Engineer: The target is a barstar family protein from an unclassified Crossiella, possibly just one domain of it. The site spans a helical face and the neighbouring strand at its C-terminus, and the binder is a nanobody.

Target sequence: MTAVEHVVDGSELRTKRAVLQAFARALSFPDYFGANLDALYDCLTDLSWLPDGAHRLHWTHAEVLRRSDPAAFAGISEVLADAVAANPRLTVQVSA

Starting nanobody: EVQLVESGGGLVQAGGSLRLSCVASGIEVDLSQLAWYRQPPGNERDWVATITVYSTNYADSVKGRFTVSRDNAKNTLYLQMNSLEPEDTATYYCWDAFNQIWGQGTLVTVSS

How do they meet?

Analyst: Every structure and outcome here is a computed prediction, unconfirmed by experiment. Numbering runs sequentially along each chain, without an antibody scheme. The binder's CDR1 lies by target R66, F73 and the C-terminus, CDR2 by the helix around F73, and CDR3 between that helix and the strand carrying V92 and V94. Each variant is compared with the parent sequence, the best design so far.

Engineer: Binder L31, in CDR1, rests against target F73, S95 and A96. What does L31→F do?

Analyst: It is predicted to stabilize the complex and joins the parent sequence. F31 keeps those neighbours and adds target A62, E63, R66 and V94, probably because the broad ring fills the space between helices and strand more fully. Binder G26 also gains a backbone hydrogen bond to target Q93, and binder E28 meets target S95.

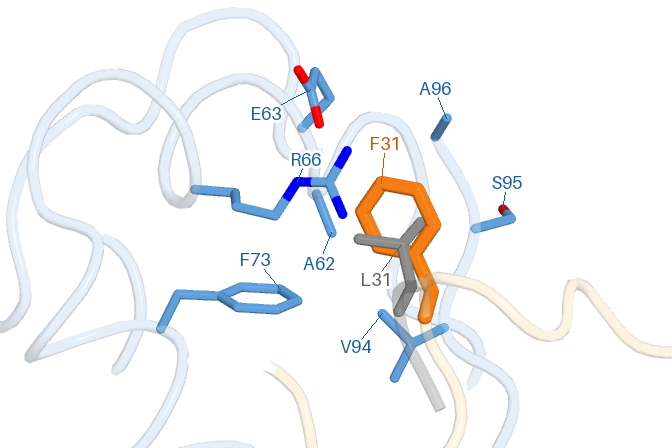
L31→F, with the old side chain gray, the new one orange, and target residues including A62, E63, R66 and F73 blue. In every panel, a dashed line is a polar contact in that particular model; the description keeps to bonds found in a majority of the models.

Engineer: What about G26→V with N99→P? Binder G26 has that bond to Q93, and N99, in CDR3, hydrogen-bonds to target R56.

Analyst: The pair comes out far behind in the prediction, with no reliable placement on the target. Proline lacks an amide hydrogen and restricts the backbone, while valine is less flexible than glycine, so either could distort its loop.

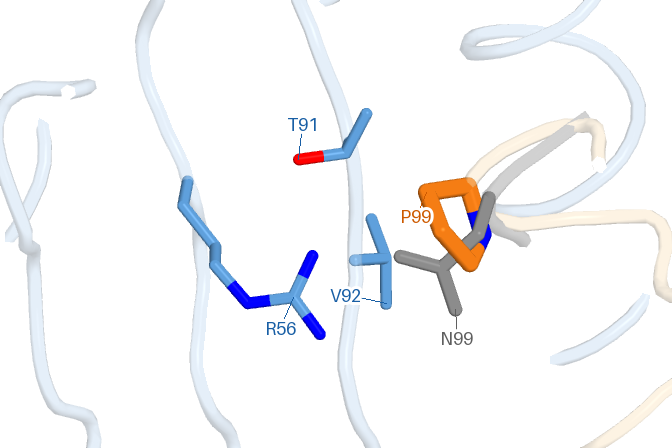
N99→P laid onto the earlier design's pose, near target R56, T91 and V92.

Engineer: And G26→R alone, at the same backbone contact?

Analyst: The prediction is essentially unchanged, so the parent sequence keeps glycine. The bond to target Q93 persists, presumably because it needs no particular side chain.

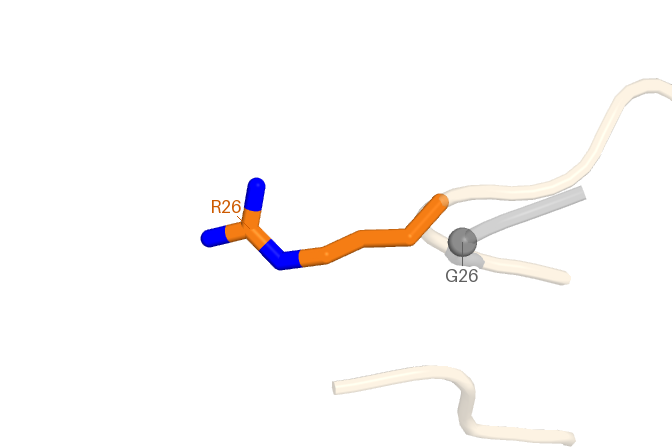
G26→R, with no target residue close enough to draw.

Engineer: Binder Y54, in CDR2, touches target P70 and A74. F98, in CDR3, sits among target S77, L80, A81, V92 and V94, and its backbone hydrogen-bonds to that of V92. How does Y54→D with F98→P fare?

Analyst: This variant is predicted to destabilize the complex severely, and its position is uncertain. Both aromatic rings go, and proline may disrupt the backbone pairing, but their effects cannot be separated.

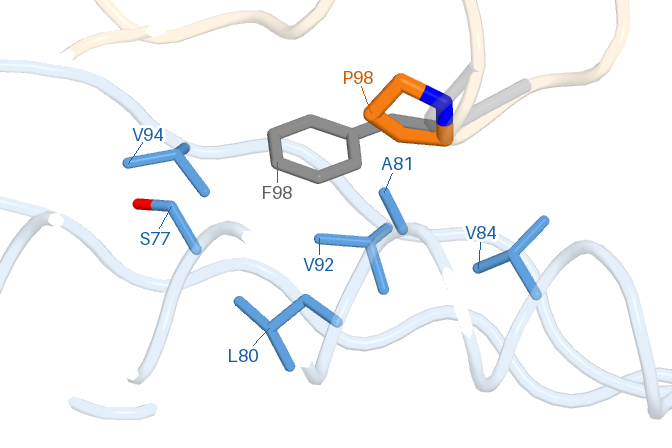
F98→P laid onto the earlier design's pose, among target L80, A81, V92 and V94.

Engineer: Suppose the glycine bonded to target Q93 takes a smaller polar side chain than arginine, G26→N.

Analyst: It comes out about level and is not kept. The backbone bond again survives, suggesting some tolerance at this position.

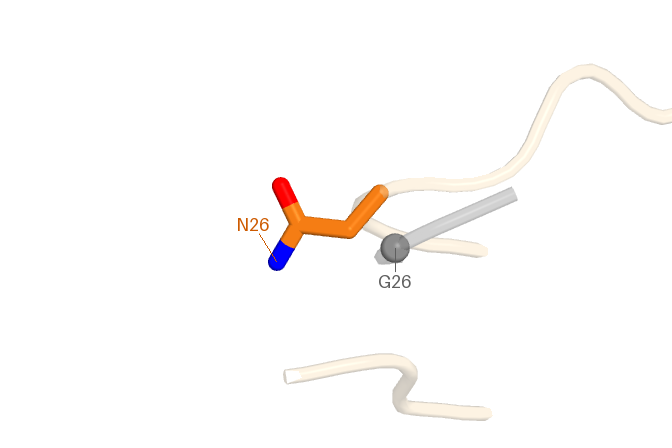
G26→N, with no target residue within drawing range.

Engineer: Binder E28 touches target S95 and hydrogen-bonds to the backbone of A96, while binder V53 leans on target F73. What happens with E28→N and V53→Q?

Analyst: Together they fall far behind in the prediction, and no dependable arrangement emerges. Asparagine may be too short to reach A96, or glutamine too polar beside F73.

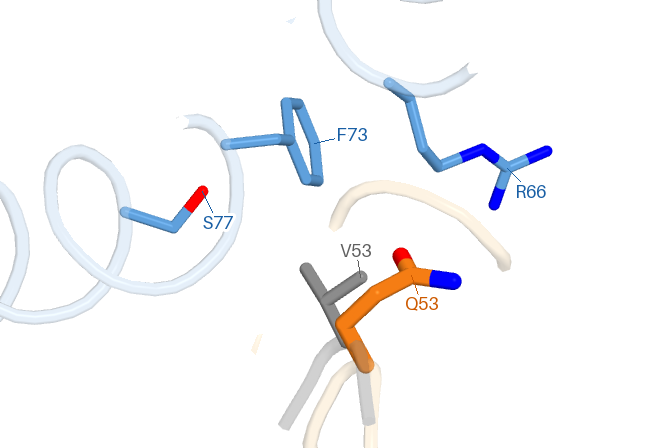
V53→Q beside target R66, F73 and S77.

Engineer: In CDR3, A97 only grazes target A81 and V84. What does A97→V give?

Analyst: It comes out ahead in the prediction and is carried forward. V97 settles against target A81, although binder Q33 loses its contact there. The extra methyl groups plausibly fill a small nonpolar gap along the helix.

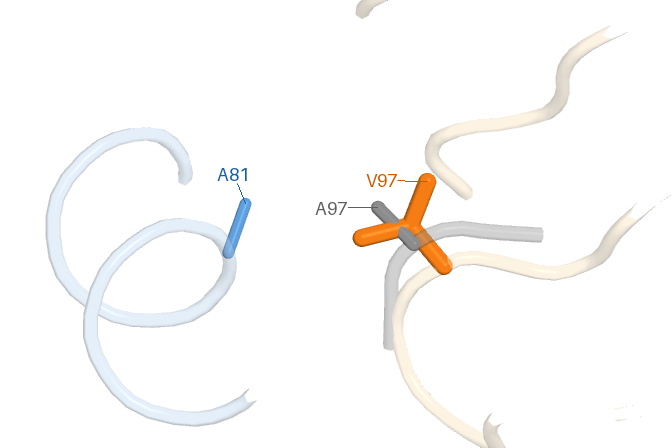
A97→V next to target A81.

Engineer: Take S55→K with Q100→K. Binder S55 has no consistent partner, and Q100 lies against target V84.

Analyst: The combination is predicted to stabilize the complex, and both lysines enter the parent sequence. K100 hydrogen-bonds to the backbones of target V84, N87 and L90 and touches V84 and T91, while K55 still has no regular partner. Lysine's ammonium group suits the carbonyls exposed where a helix ends, making K100 the likelier contributor, though no variant isolates it.

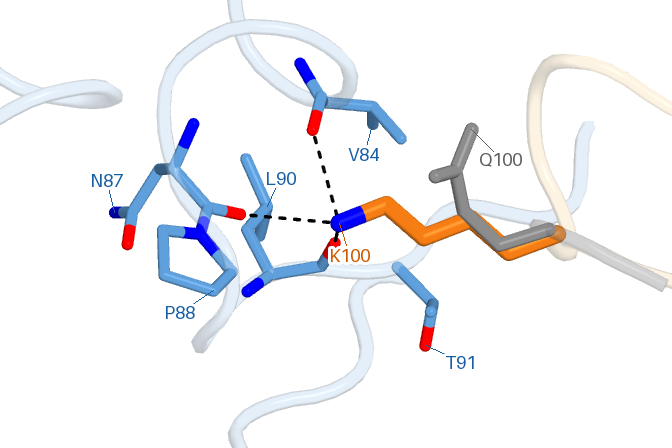
Q100→K with target V84, N87, P88, L90 and T91.

Engineer: How about G26→N with I27→E? Binder G26 bonds to target Q93, which I27 merely brushes.

Analyst: That puts the design far behind in the prediction. Both Q93 contacts look much the same, and binder V53 loses target A74, which hardly explains so large a drop. Since G26→N alone is neutral in an earlier parent sequence, suspicion falls on the charge replacing hydrophobic I27.

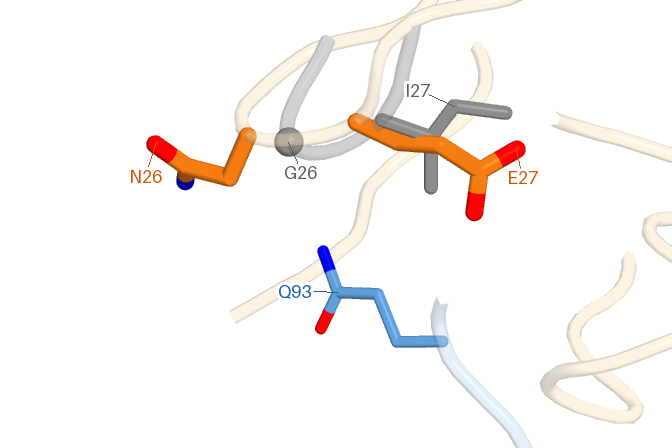
G26→N and I27→E near target Q93.

Engineer: Binder F31 occupies its pocket by target R66 and F73. Q33 now hydrogen-bonds to the backbone of target S77 and touches A81 again. What follows from F31→S with Q33→F?

Analyst: They are predicted to destabilize the complex greatly, leaving no trustworthy pose. Serine probably leaves the pocket underfilled, and phenylalanine cannot supply glutamine's side-chain hydrogen bond. Either loss could matter.

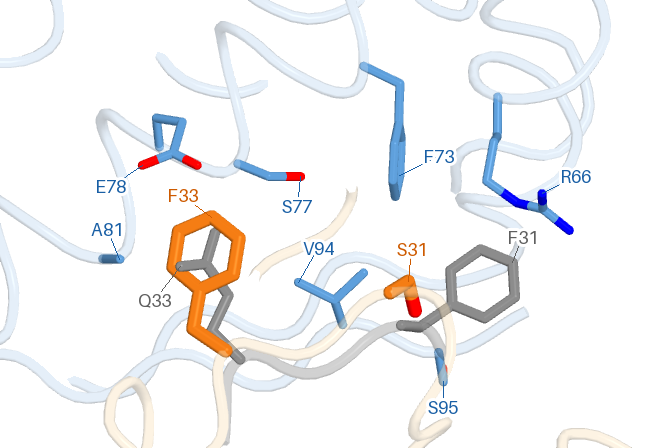
F31→S and Q33→F with target R66, F73, S77, E78 and A81.

Engineer: What if both binder phenylalanines between the target's helices and strand become aliphatic, F31→L and F98→I?

Analyst: The variant lands far behind in the prediction and cannot be placed with confidence. Leucine is already the poorer choice at 31, and isoleucine may fit the flat ring's space at 98 badly. Hydrophobicity alone seems insufficient.

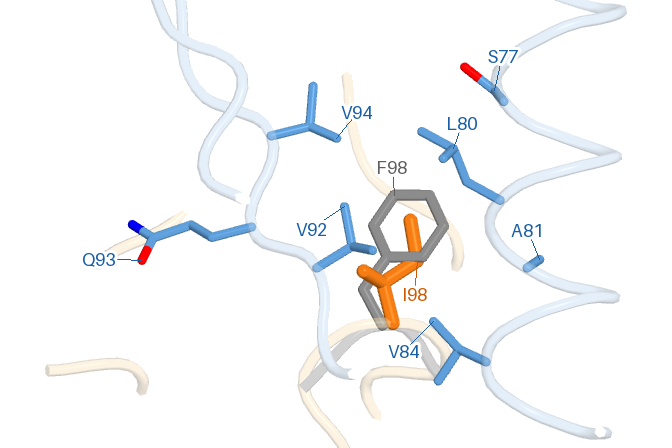
F98→I among target S77, L80, A81, V92 and V94.

Engineer: Consider G26→T with F31→H, changing the residue bonded to target Q93 and the ring beside target F73.

Analyst: A large destabilization of the complex is predicted. H31 hydrogen-bonds to target E63 and touches A96, but loses the rest of the pocket. T26 only skims Q93, and binder E28 loses target S95. The new polar bond apparently cannot repay those combined losses.

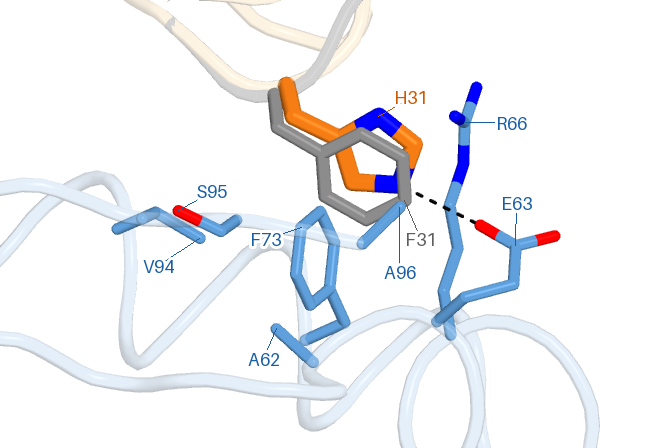
F31→H with target E63, R66, F73 and A96.

Engineer: And T52→I with F98→V? Binder T52 has no lasting contact, while F98 spans the groove from target L80 to V94.

Analyst: This pair comes out far behind in the prediction, without a credible binding geometry. Valine is probably too short to span the groove, though isoleucine at 52 may contribute.

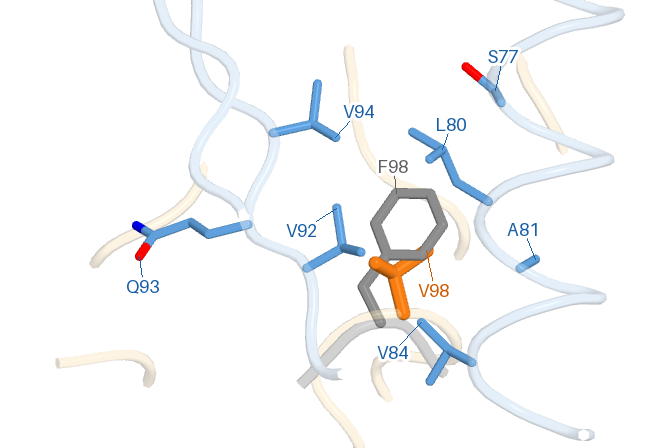
F98→V among target S77, L80, A81, V92 and V94.

Engineer: Binder D30, in CDR1, forms a salt bridge with target R66. What does the substitution D30→N do?

Analyst: It is predicted to destabilize the complex. N30 scarcely reaches R66, and binder V53 and F98 lose target A74 and S77 respectively. Asparagine is about the same size but neutral, which points to the charge.

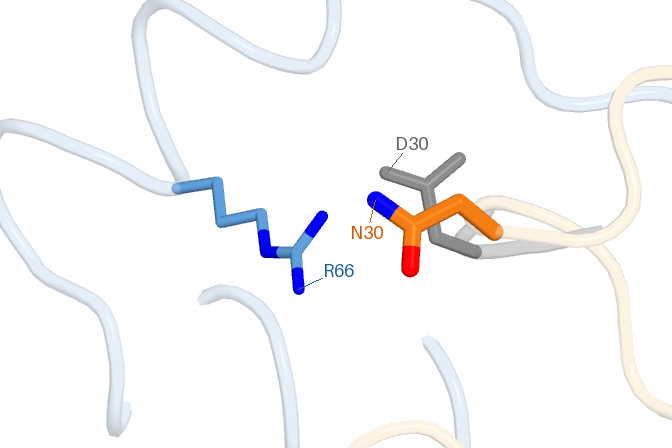
D30→N beside target R66.

Engineer: And D30→E, with the negative charge still facing R66?

Analyst: It also comes out behind in the prediction. The salt bridge remains, so the contacts do not explain it. Perhaps the longer side chain makes the bridge with poorer geometry or gives up more freedom.

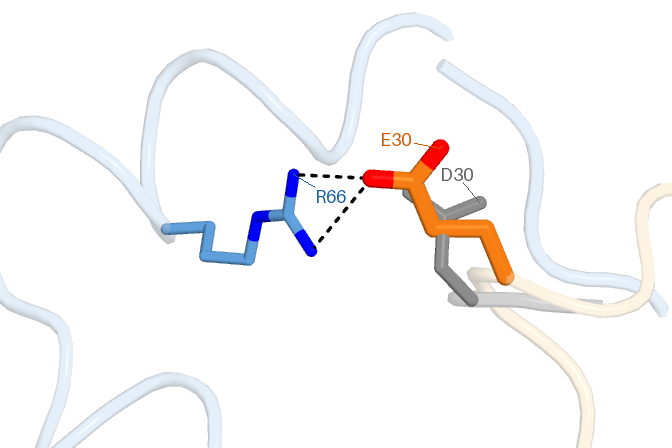
D30→E beside target R66.

Engineer: What about E28→I, where the binder's glutamate meets target S95 and bonds to the backbone of A96?

Analyst: This substitution alone is predicted to destabilize the complex sharply. I28 retains only a glancing contact with A96. Its side chain cannot hydrogen-bond, which probably suits this end of the target poorly.

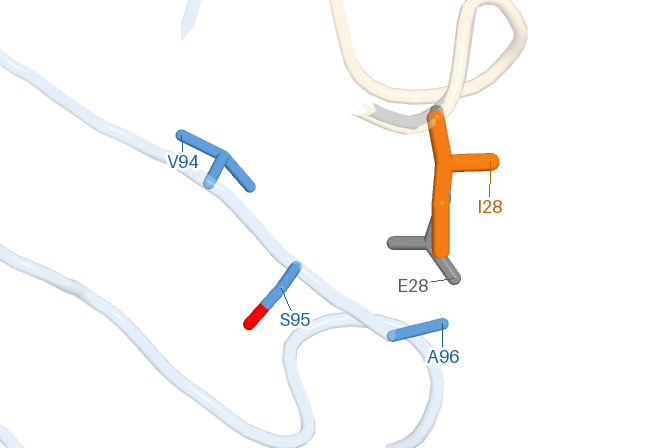
E28→I near target V94, S95 and A96.

Engineer: How does T52→S with N99→L fare? Binder T52 lacks a regular partner, and N99 hydrogen-bonds to target R56.

Analyst: The pair comes out ahead in the prediction, and both are kept. S52 hydrogen-bonds to target E78, while L99 trades its predecessor's bond for close contact with target R56, V92 and Q93. Binder E28 loses target S95. Leucine may cover the nonpolar parts of those strand residues, and serine may orient its hydroxyl more freely, so either could supply the gain.

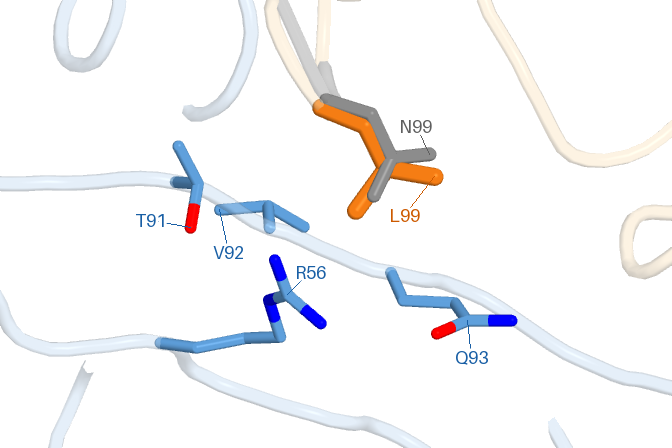
N99→L with target R56, T91, V92 and Q93.

Engineer: In that parent sequence, what does D30→T do at the salt bridge to target R66?

Analyst: It is predicted to destabilize the complex, so aspartate stays. T30 has no sustained target contact, and binder V53 and F98 again lose target A74 and S77. Taken together, the variants at 30 suggest that both charge and length matter.

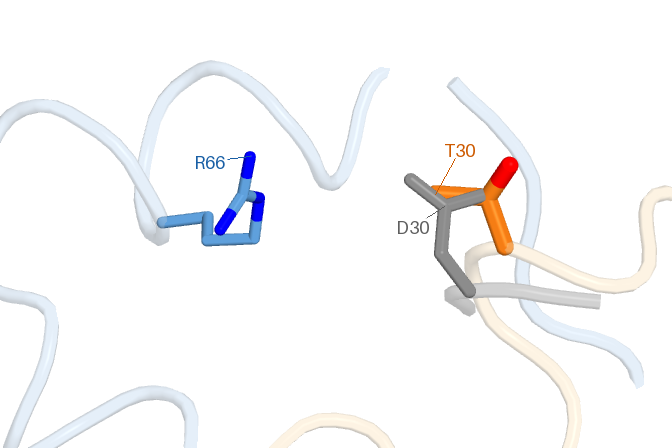
D30→T near target R66.

Engineer: Which design is best overall?

Analyst: The one carrying L31→F, T52→S, S55→K, A97→V, N99→L and Q100→K. It comes out far ahead of the start in the prediction, with a confidently modelled interface.

Final nanobody: EVQLVESGGGLVQAGGSLRLSCVASGIEVDFSQLAWYRQPPGNERDWVATISVYKTNYADSVKGRFTVSRDNAKNTLYLQMNSLEPEDTATYYCWDVFLKIWGQGTLVTVSS

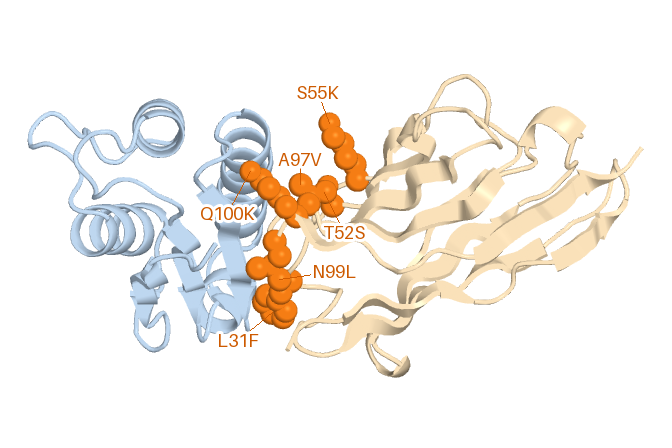
The whole final complex, with the target pale blue, the binder pale orange, and side chains that differ from the start as orange spheres.

Engineer: So what does this target want from a binder?

Analyst: The predictions favor phenylalanine at binder 31, in the pocket by target R66 and F73, and at 98, in the groove lined by target L80, A81, V92 and V94. The case for F31 is direct, while F98 changes only alongside other substitutions. Nonpolar side chains extend that core, with binder V53 against target F73 and A74, V97 against A81, and L99 over the strands.

Around it, they favor aspartate at binder 30 for target R66 and glutamate at 28 for the backbone of target A96. Binder K100 bonds to the backbone where the target's helix ends, and Q33 and S52 bond to target E78, though the support for K100, S52 and L99 comes from pairs. Binder position 26 meets target Q93 through its backbone and accepts glycine, arginine or asparagine.

The predictions argue against neutralizing or lengthening binder D30, putting isoleucine at 28, and probably placing an acid at 27. Variants that shrink either phenylalanine or bring proline into CDR3 all fall far behind, so those substitutions are best avoided too.